# Shaping a minibinder against a DUF4174 domain protein

Our target is a DUF4174 domain-containing protein from Thalassobaculum.

Target sequence: MNRRKILTLAGAGLVALAARPAQAGLLDKYRWKRRLLLVFAPVKPHPNLVVQRQRLKDAAAGLKEREVTIIEVVQDSVFVDGKLAIELNAKNLRKEFDTTIVEFNVVLIGKDGGEKLRRDEAVQVEELFKTIDAMPMRQQEMRQRGQKT

The site is made of loops. One stretch runs from Asp98 to Glu103, with the hydrophobic Ile101 and Val102 between those acidic ends. Around it lie Pro42, Val43, Pro45, His46, Gln75 and Asp120. Our 84-residue minibinder faces this surface with its second and third helices.

Starting design: SIIEAIKRAVKESFKTDNPKKTLDKEVEKFLKQLREALKKKGLDSEENIKKAEELMLSAFSIFWTEQEKKEKRKKRKKRGKKKR

Computed backbone of the complex, before any changes:
């Protein structure tokens, strides 16, 4: 039921490329470049969001090393690495990642665009790092830099 | 009451073939009604609308989470740990 996007093929690619399904198109620029951590919350004071934001702040260096971009979807707003991203639509992102306006979810997306982890409560950064560090692409990155594990 | 209406909307969404989609539609309906009620009373400042929407979404979130847990228990009982 993506009629508003699918039927734009006649646009000769110029507009059709810019009008790809909203839930997929705007995050494609991260494919093969960044891992994505999506944090969905219904409201700013949601207890899991408060906890998750603090944990991510405390682990900023490790997240940076693993090339993670944090995307927070809170009520009607989307933040990319803490900055309001008016080009991204909260409703469309919730639809893409199968969450509701009332749910808290954490979703980790690999560089290949695949969902690697999903939780309905705040996640320990150790779990996120363990999941990332087990990925073959991450292990290859560490070998190329001369790092172990 | 508004609280009972929210509880009912959450419960009824799980009786449909797509509870999440149904819930999202119900939440949008309640938020629209909330904004219109605030406007009619002259209480529609940006701050008031934001706080009222936050409270309503919080209530929906609480009851959705509680109902989702109930639905998971119902599914486990239907399948039965001892009856497969």
């Amino acid at each position: 039921m993506n009629r508003r996007k699918i039927l734009t093929l006649a646009g000769a690619g110029l507009v059709a490329l810019a009008a790809r399904p909203a839930q997929a198109g705007l995050l494609d620029k991260y494919r093969w470049k960044r891992r994505l951590l999506l944090v969905f919350a219904p409201v700013k004071p949601h207890p899991n969001l408060v906890v998750q934001r603090q944990r991510l702040k405390d682990a900023a260096a490790g997240l940076k090393e693993r090339e993670v971009t944090i995307i927070e979807v809170v009520q009607d707003s989307v933040f990319v690495d803490g900055k309001l991203a008016i080009e991204l639509n909260a409703k469309n992102l919730r639809k893409e990642f199968d969450t509701t306006i009332v749910e808290f979810n954490v979703v980790l997306i690999g560089k290949d665009g695949g969902e690697k982890l999903r939780r309905d409560e705040a996640v320990q950064v150790e779990e996120l790092f363990k999941t990332i560090d087990a990925m073959p692409m991450r292990q290859q990155e560490m070998r190329q830099r001369g790092q172990k594990t | 009451s508004i609280i009972e209406a929210i509880k009912r909307a959450v419960k009824e969404s799980f009786k449909t073939d797509n509870p999440k989609k149904t819930l999202d539609k119900e939440v949008e309906k309640f938020l629209k009604q909330l904004r219109e009620a605030l406007k009619k009373k002259g209480l529609d400042s940006e701050e008031n609308i934001k706080k009222a929407e936050e409270l309503m979404l919080s209530a929906f979130s609480i009851f959705w989470t509680e109902q989702e847990k109930k639905e998971k228990r119902k599914k486990r009982k239907k399948r039965g740990k001892k009856k497969r």

All the structures and binding effects we discuss are computed, and none is measured. At each step, a script edits the current lead, our best design so far.

## 1. A37S/W64Y

Carrying A37S/W64Y, the modelled complex appears more stable than the starting one. On helix 3, the binder's Trp64 rests against target Val102. Tyrosine keeps that contact and also reaches target Glu103, forming a hydrogen bond. Position 37 has no lasting target contact either way, so tyrosine is the likelier contributor, though the edits are not separated. Both go forward.

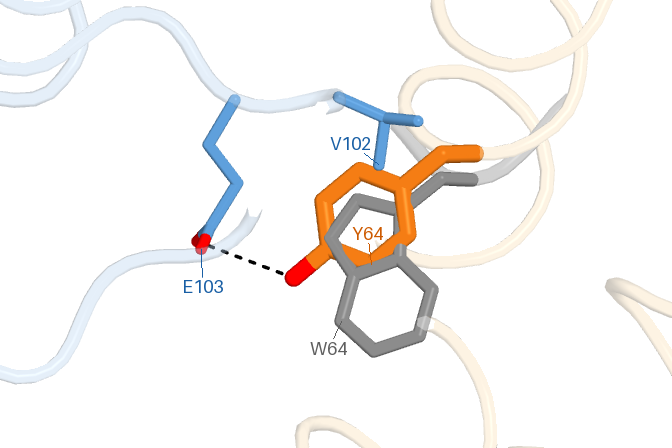
W64Y beside target Val102 and Glu103, with the old side chain gray, the new one orange and target residues blue. Each close-up shows one of several predicted models, with close polar atoms joined by dashes; the description keeps to bonds found in a majority of the models.

## 2. D24Y

The D24Y variant's affinity is estimated to be lower than the current lead's. Asp24, on binder helix 2, touches target Thr100 and hydrogen-bonds to the backbone of Ile101. Tyrosine reaches target Lys91 and Ile101 but gives up both original interactions. A short polar group seems to suit this exposed backbone better than a ring.

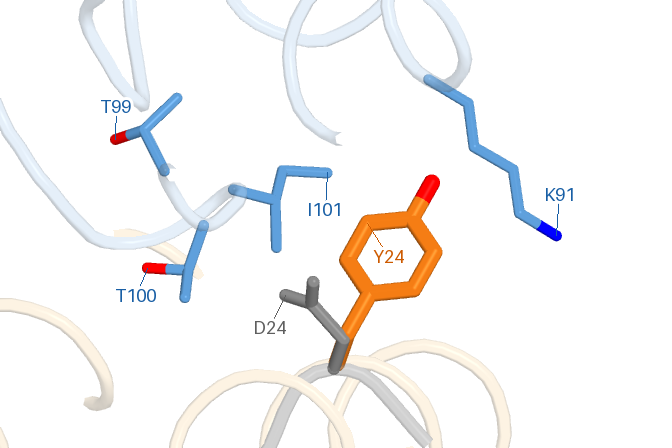
D24Y with target Lys91, Thr99, Thr100 and Ile101.

## 3. D24E/V27K

Under D24E/V27K, interaction with the target is predicted to be strongly disfavoured. The variant cannot be placed reliably, so we reason from the old contacts. Glutamate lengthens the side chain that bonds to the target backbone, while lysine puts a charge where binder Val27 meets target Ile101. Either could be responsible.

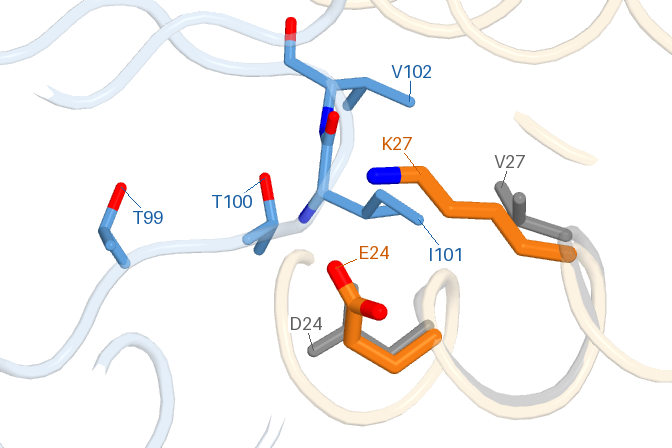
D24E/V27K laid onto the earlier design's pose, with target Thr99 through Val102.

## 4. L23F

Let's talk about L23F. It is expected to hurt binding badly. Binder position 23 touches target Val102 as either leucine or phenylalanine. With the ring present, however, binder Phe60 loses Val102, and binder Ser61 shifts from target Pro42 toward Val102. The extra bulk may disturb how the two helices share this valine.

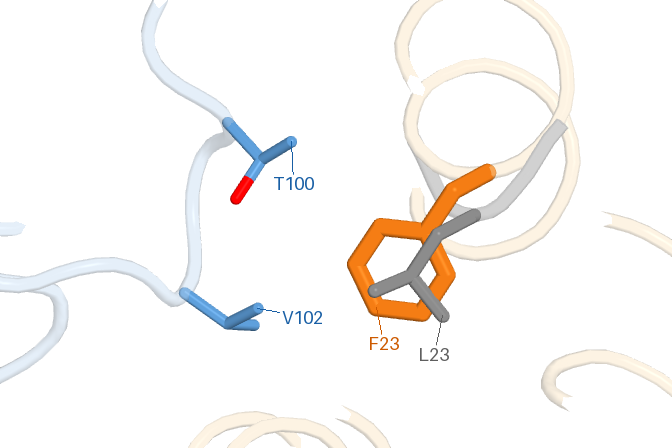
L23F with target Thr100 and Val102.

## 5. N18L

Carrying N18L, the complex appears far less stable in the prediction, with no dependable binding arrangement. Asn18 sits in a binder loop and makes no sustained contact with the target, so the contacts do not explain this. Asparagine may support the turn into helix 2.

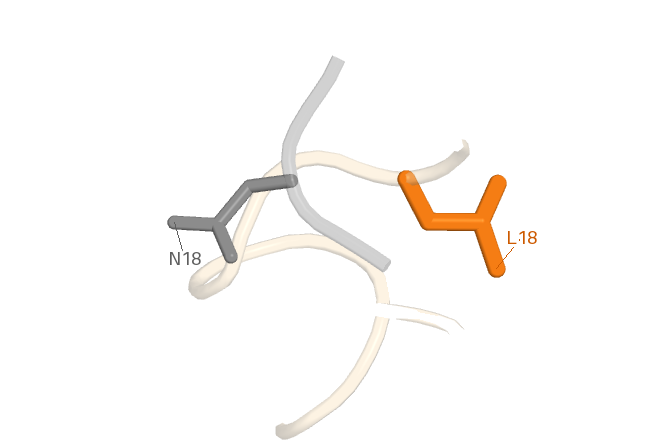
N18L laid onto the earlier design's pose, with no target residue close enough to draw.

## 6. K20R/Y64E

The K20R/Y64E variant's affinity is estimated to be far below the current lead's, and its placement is uncertain. In the lead, binder Lys20 touches target Thr100 and forms a salt bridge with Glu103. Arginine keeps the charge, but glutamate at binder position 64 removes an aromatic ring and puts an acid near that same Glu103. Repulsion is plausible, though we cannot apportion the loss.

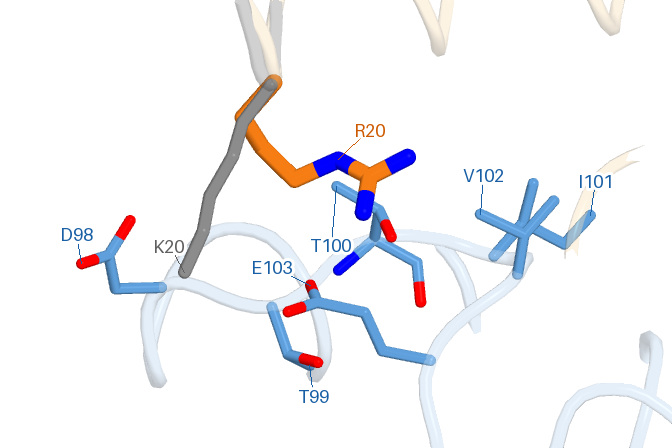
K20R laid onto the earlier design's pose, with target Asp98 through Glu103.

## 7. E54Y/F60S

Under E54Y/F60S, interaction should be strongly disfavoured, according to a prediction that yields no trustworthy pose. In the lead, binder Glu54 lies against target Val43 and Pro45, and binder Phe60 covers target Val102. Serine would strip away that hydrophobic cover, and tyrosine may also fit poorly at 54.

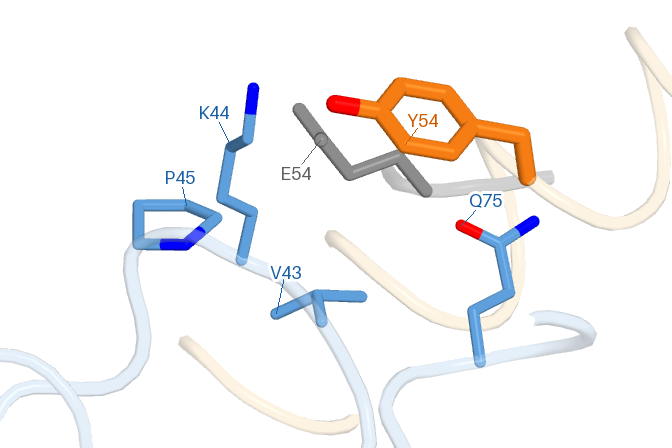
E54Y with target Val43, Lys44, Pro45 and Gln75.

## 8. V27L

Now consider V27L. It is predicted to weaken binding sharply. Leucine still touches target Ile101, but binder Asp24 loses its backbone hydrogen bond and binder Phe60 loses target Val102. One extra carbon and different branching seem enough to displace the neighbours.

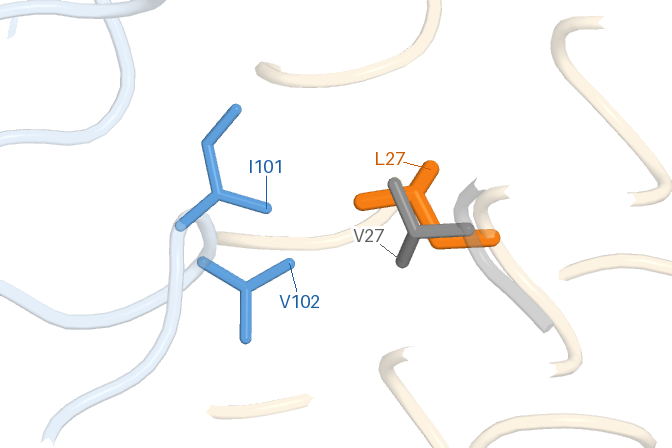
V27L with target Ile101 and Val102.

## 9. E53S/L57G

With E53S/L57G, the modelled complex appears much less stable and has no well-defined arrangement. Serine removes the binder's Glu53 charge from beside target Asp76, which ought to ease repulsion. Glycine, though, deletes the leucine that nestles among target Val43, Gln75 and Ile101, and it tends to loosen helices. That makes L57G the stronger suspect.

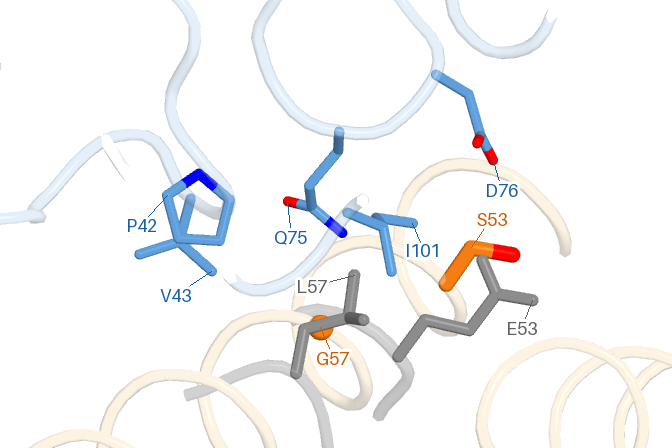
E53S/L57G with target Pro42, Val43, Gln75, Asp76 and Ile101.

## 10. E54M

The E54M variant's affinity is estimated to be close to the current lead's. Methionine lies against target Val43 and Pro45, just as glutamate does. This patch seems to use the side chain's carbon stretch, with little need for its charge. We keep Glu54.

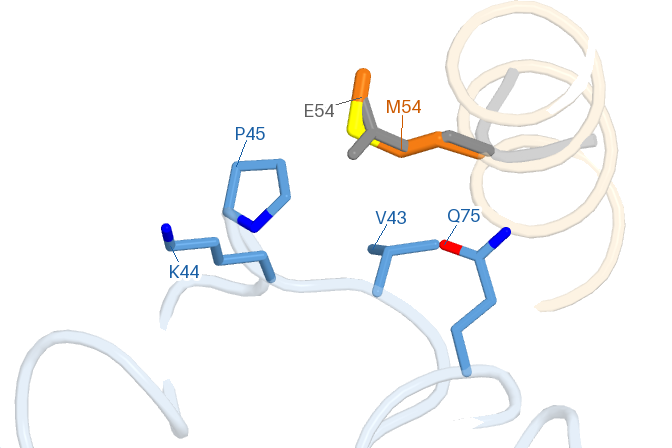
E54M with target Val43, Lys44, Pro45 and Gln75.

## 11. K20L

Under K20L, interaction is predicted to be disfavoured. Leucine touches target Glu103 but cannot form a salt bridge, and the contact with target Thr100 disappears. Binder Tyr64 also loses its hydrogen bond to Glu103, and binder Ser61 leaves target Pro42. This acidic edge appears to favor a positive partner.

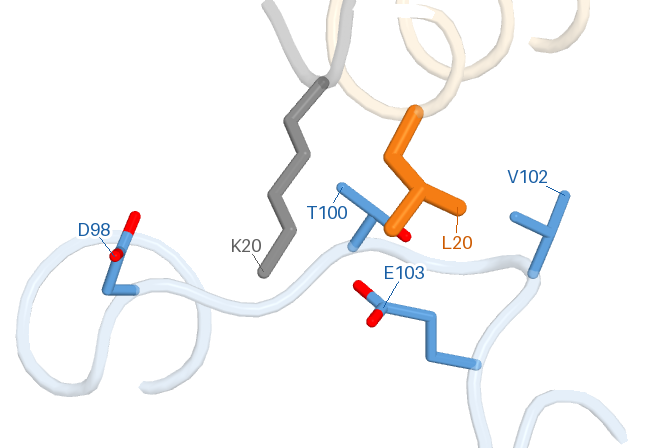
K20L with target Asp98, Thr100, Val102 and Glu103.

## 12. E68K

Let's turn to E68K. It is expected to help binding. Glu68, on binder helix 3, sits near two like charges, target Glu103 and Asp120. Lysine replaces that likely repulsion with a salt bridge to Asp120.

The interface adjusts elsewhere too. Binder Lys20 gains a salt bridge to target Asp98, while binder Asp24 and Val27 settle against target Ile101 and Val102, respectively. Binder Leu57 lets go of Ile101, and binder Ser61 of target Pro42. E68K joins the current lead.

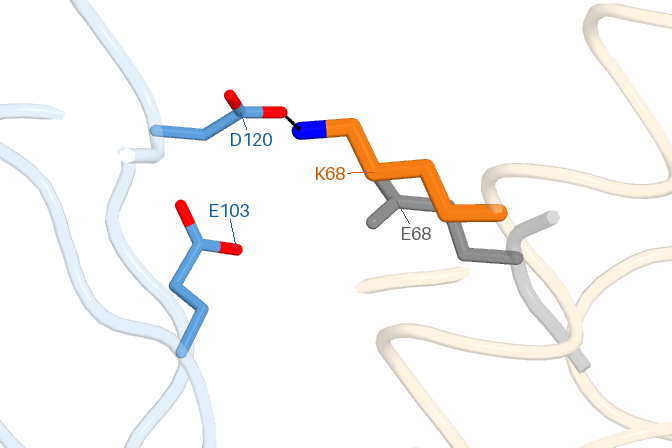
E68K with target Glu103 and Asp120.

## 13. E28L/K69R

Carrying E28L/K69R, the complex is computed to be more stable than the current lead's. Binder Glu28 only grazes target Ile101, whereas leucine sits properly against it, matching one hydrophobic side chain with another. Position 69 has no persistent target contact before or after, and binder Lys72 loses a salt bridge to target Asp120. Leucine offers the clearer explanation, but it is not tested alone. We carry both edits forward.

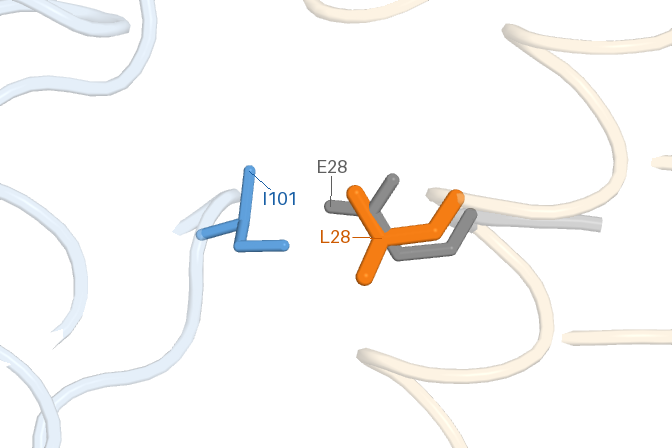
E28L with target Ile101.

## 14. L23D/E53D

The L23D/E53D variant's affinity is estimated to be much lower than the current lead's. Aspartate at binder position 23 abandons target Val102, and binder Lys20 loses its hold on target Asp98 and Thr100. Position 53 just brushes target Gln75 with either acid, and binder Ser61 gains a hydrogen bond to target His46. Trading a hydrophobic contact for a charge probably does most of the damage.

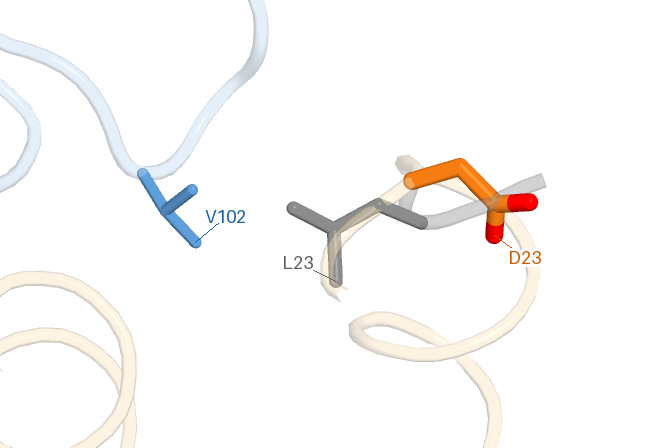
L23D with target Val102.

## 15. K20R/F60W

Under K20R/F60W, the prediction is that interaction will be disfavoured. Arginine preserves the binder's links to target Asp98, Thr100 and Glu103, and tryptophan still touches target Val102. Binder Tyr64 even recovers its hydrogen bond to Glu103, which the current lead lacks. These contacts do not explain the decline, though either larger side chain might fit less comfortably.

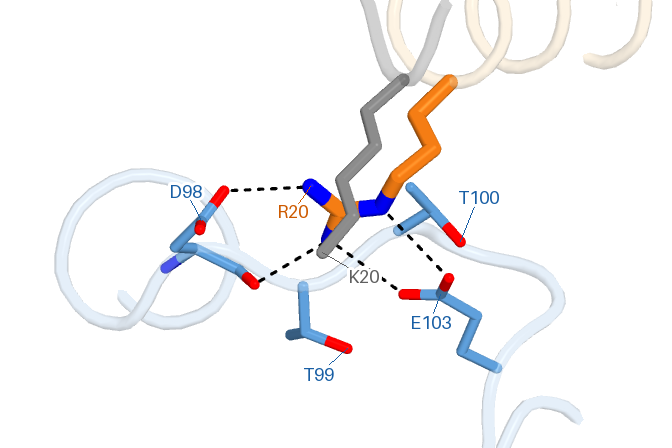
K20R with target Asp98, Thr99, Thr100 and Glu103.

## 16. E54Q/Y64F

Let's talk about E54Q/Y64F. It is predicted to hurt binding. Glutamine keeps the contacts with target Val43 and Pro45, and phenylalanine keeps those with target Val102 and Glu103. Since methionine is tolerated at 54, we might suspect the missing tyrosine hydroxyl. But that hydroxyl has no steady bond to Glu103 in the current lead, so the cause remains open.

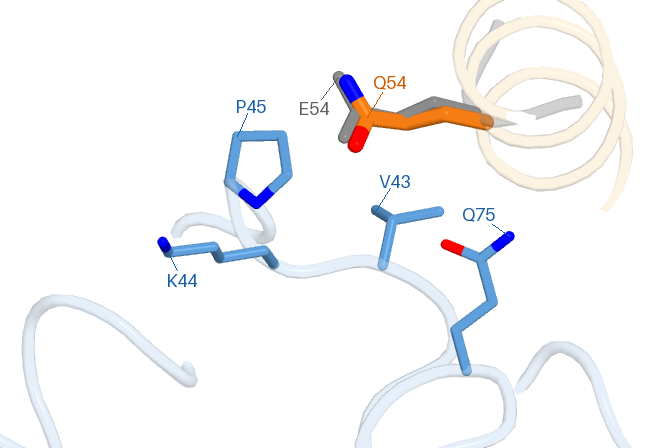
E54Q with target Val43, Lys44, Pro45 and Gln75.

## The resulting design

The best design overall comes from step 13 and carries E28L/A37S/W64Y/E68K/K69R. Its predicted binding is far better than the starting design's, and its interface is modelled with confidence.

Final design: SIIEAIKRAVKESFKTDNPKKTLDKEVLKFLKQLRESLKKKGLDSEENIKKAEELMLSAFSIFYTEQKRKEKRKKRKKRGKKKR

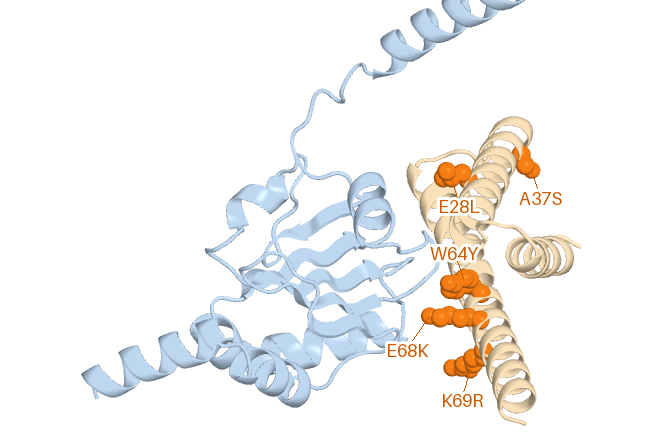
The whole final complex, with the target pale blue, the binder pale orange and side chains that differ from the start as orange spheres.

## What this target wants

The predictions favor a closely fitted hydrophobic centre around target Ile101 and Val102. Binder Leu23, Val27, Leu28, Phe60 and Tyr64 supply it, while Leu57 covers target Val43 and Gln75. Size matters, since enlarging either 23 or 27 is predicted to cost a great deal.

Along the target's backbone, the favored design uses short polar side chains, with binder Asp24 bonding to Ile101 and Ser61 to Val102. At the acidic rim, the predictions favor positive charge: binder Lys20 for target Asp98 and Glu103, and binder Lys68 for target Asp120. Binder position 54 accepts either glutamate or methionine.

They argue against an acid at 68, a ring at 24 and leucine in place of the loop's Asn18. Less directly, because the evidence comes from paired edits, they also discourage charges in the hydrophobic centre and shrinking the binder's Leu57 or Phe60.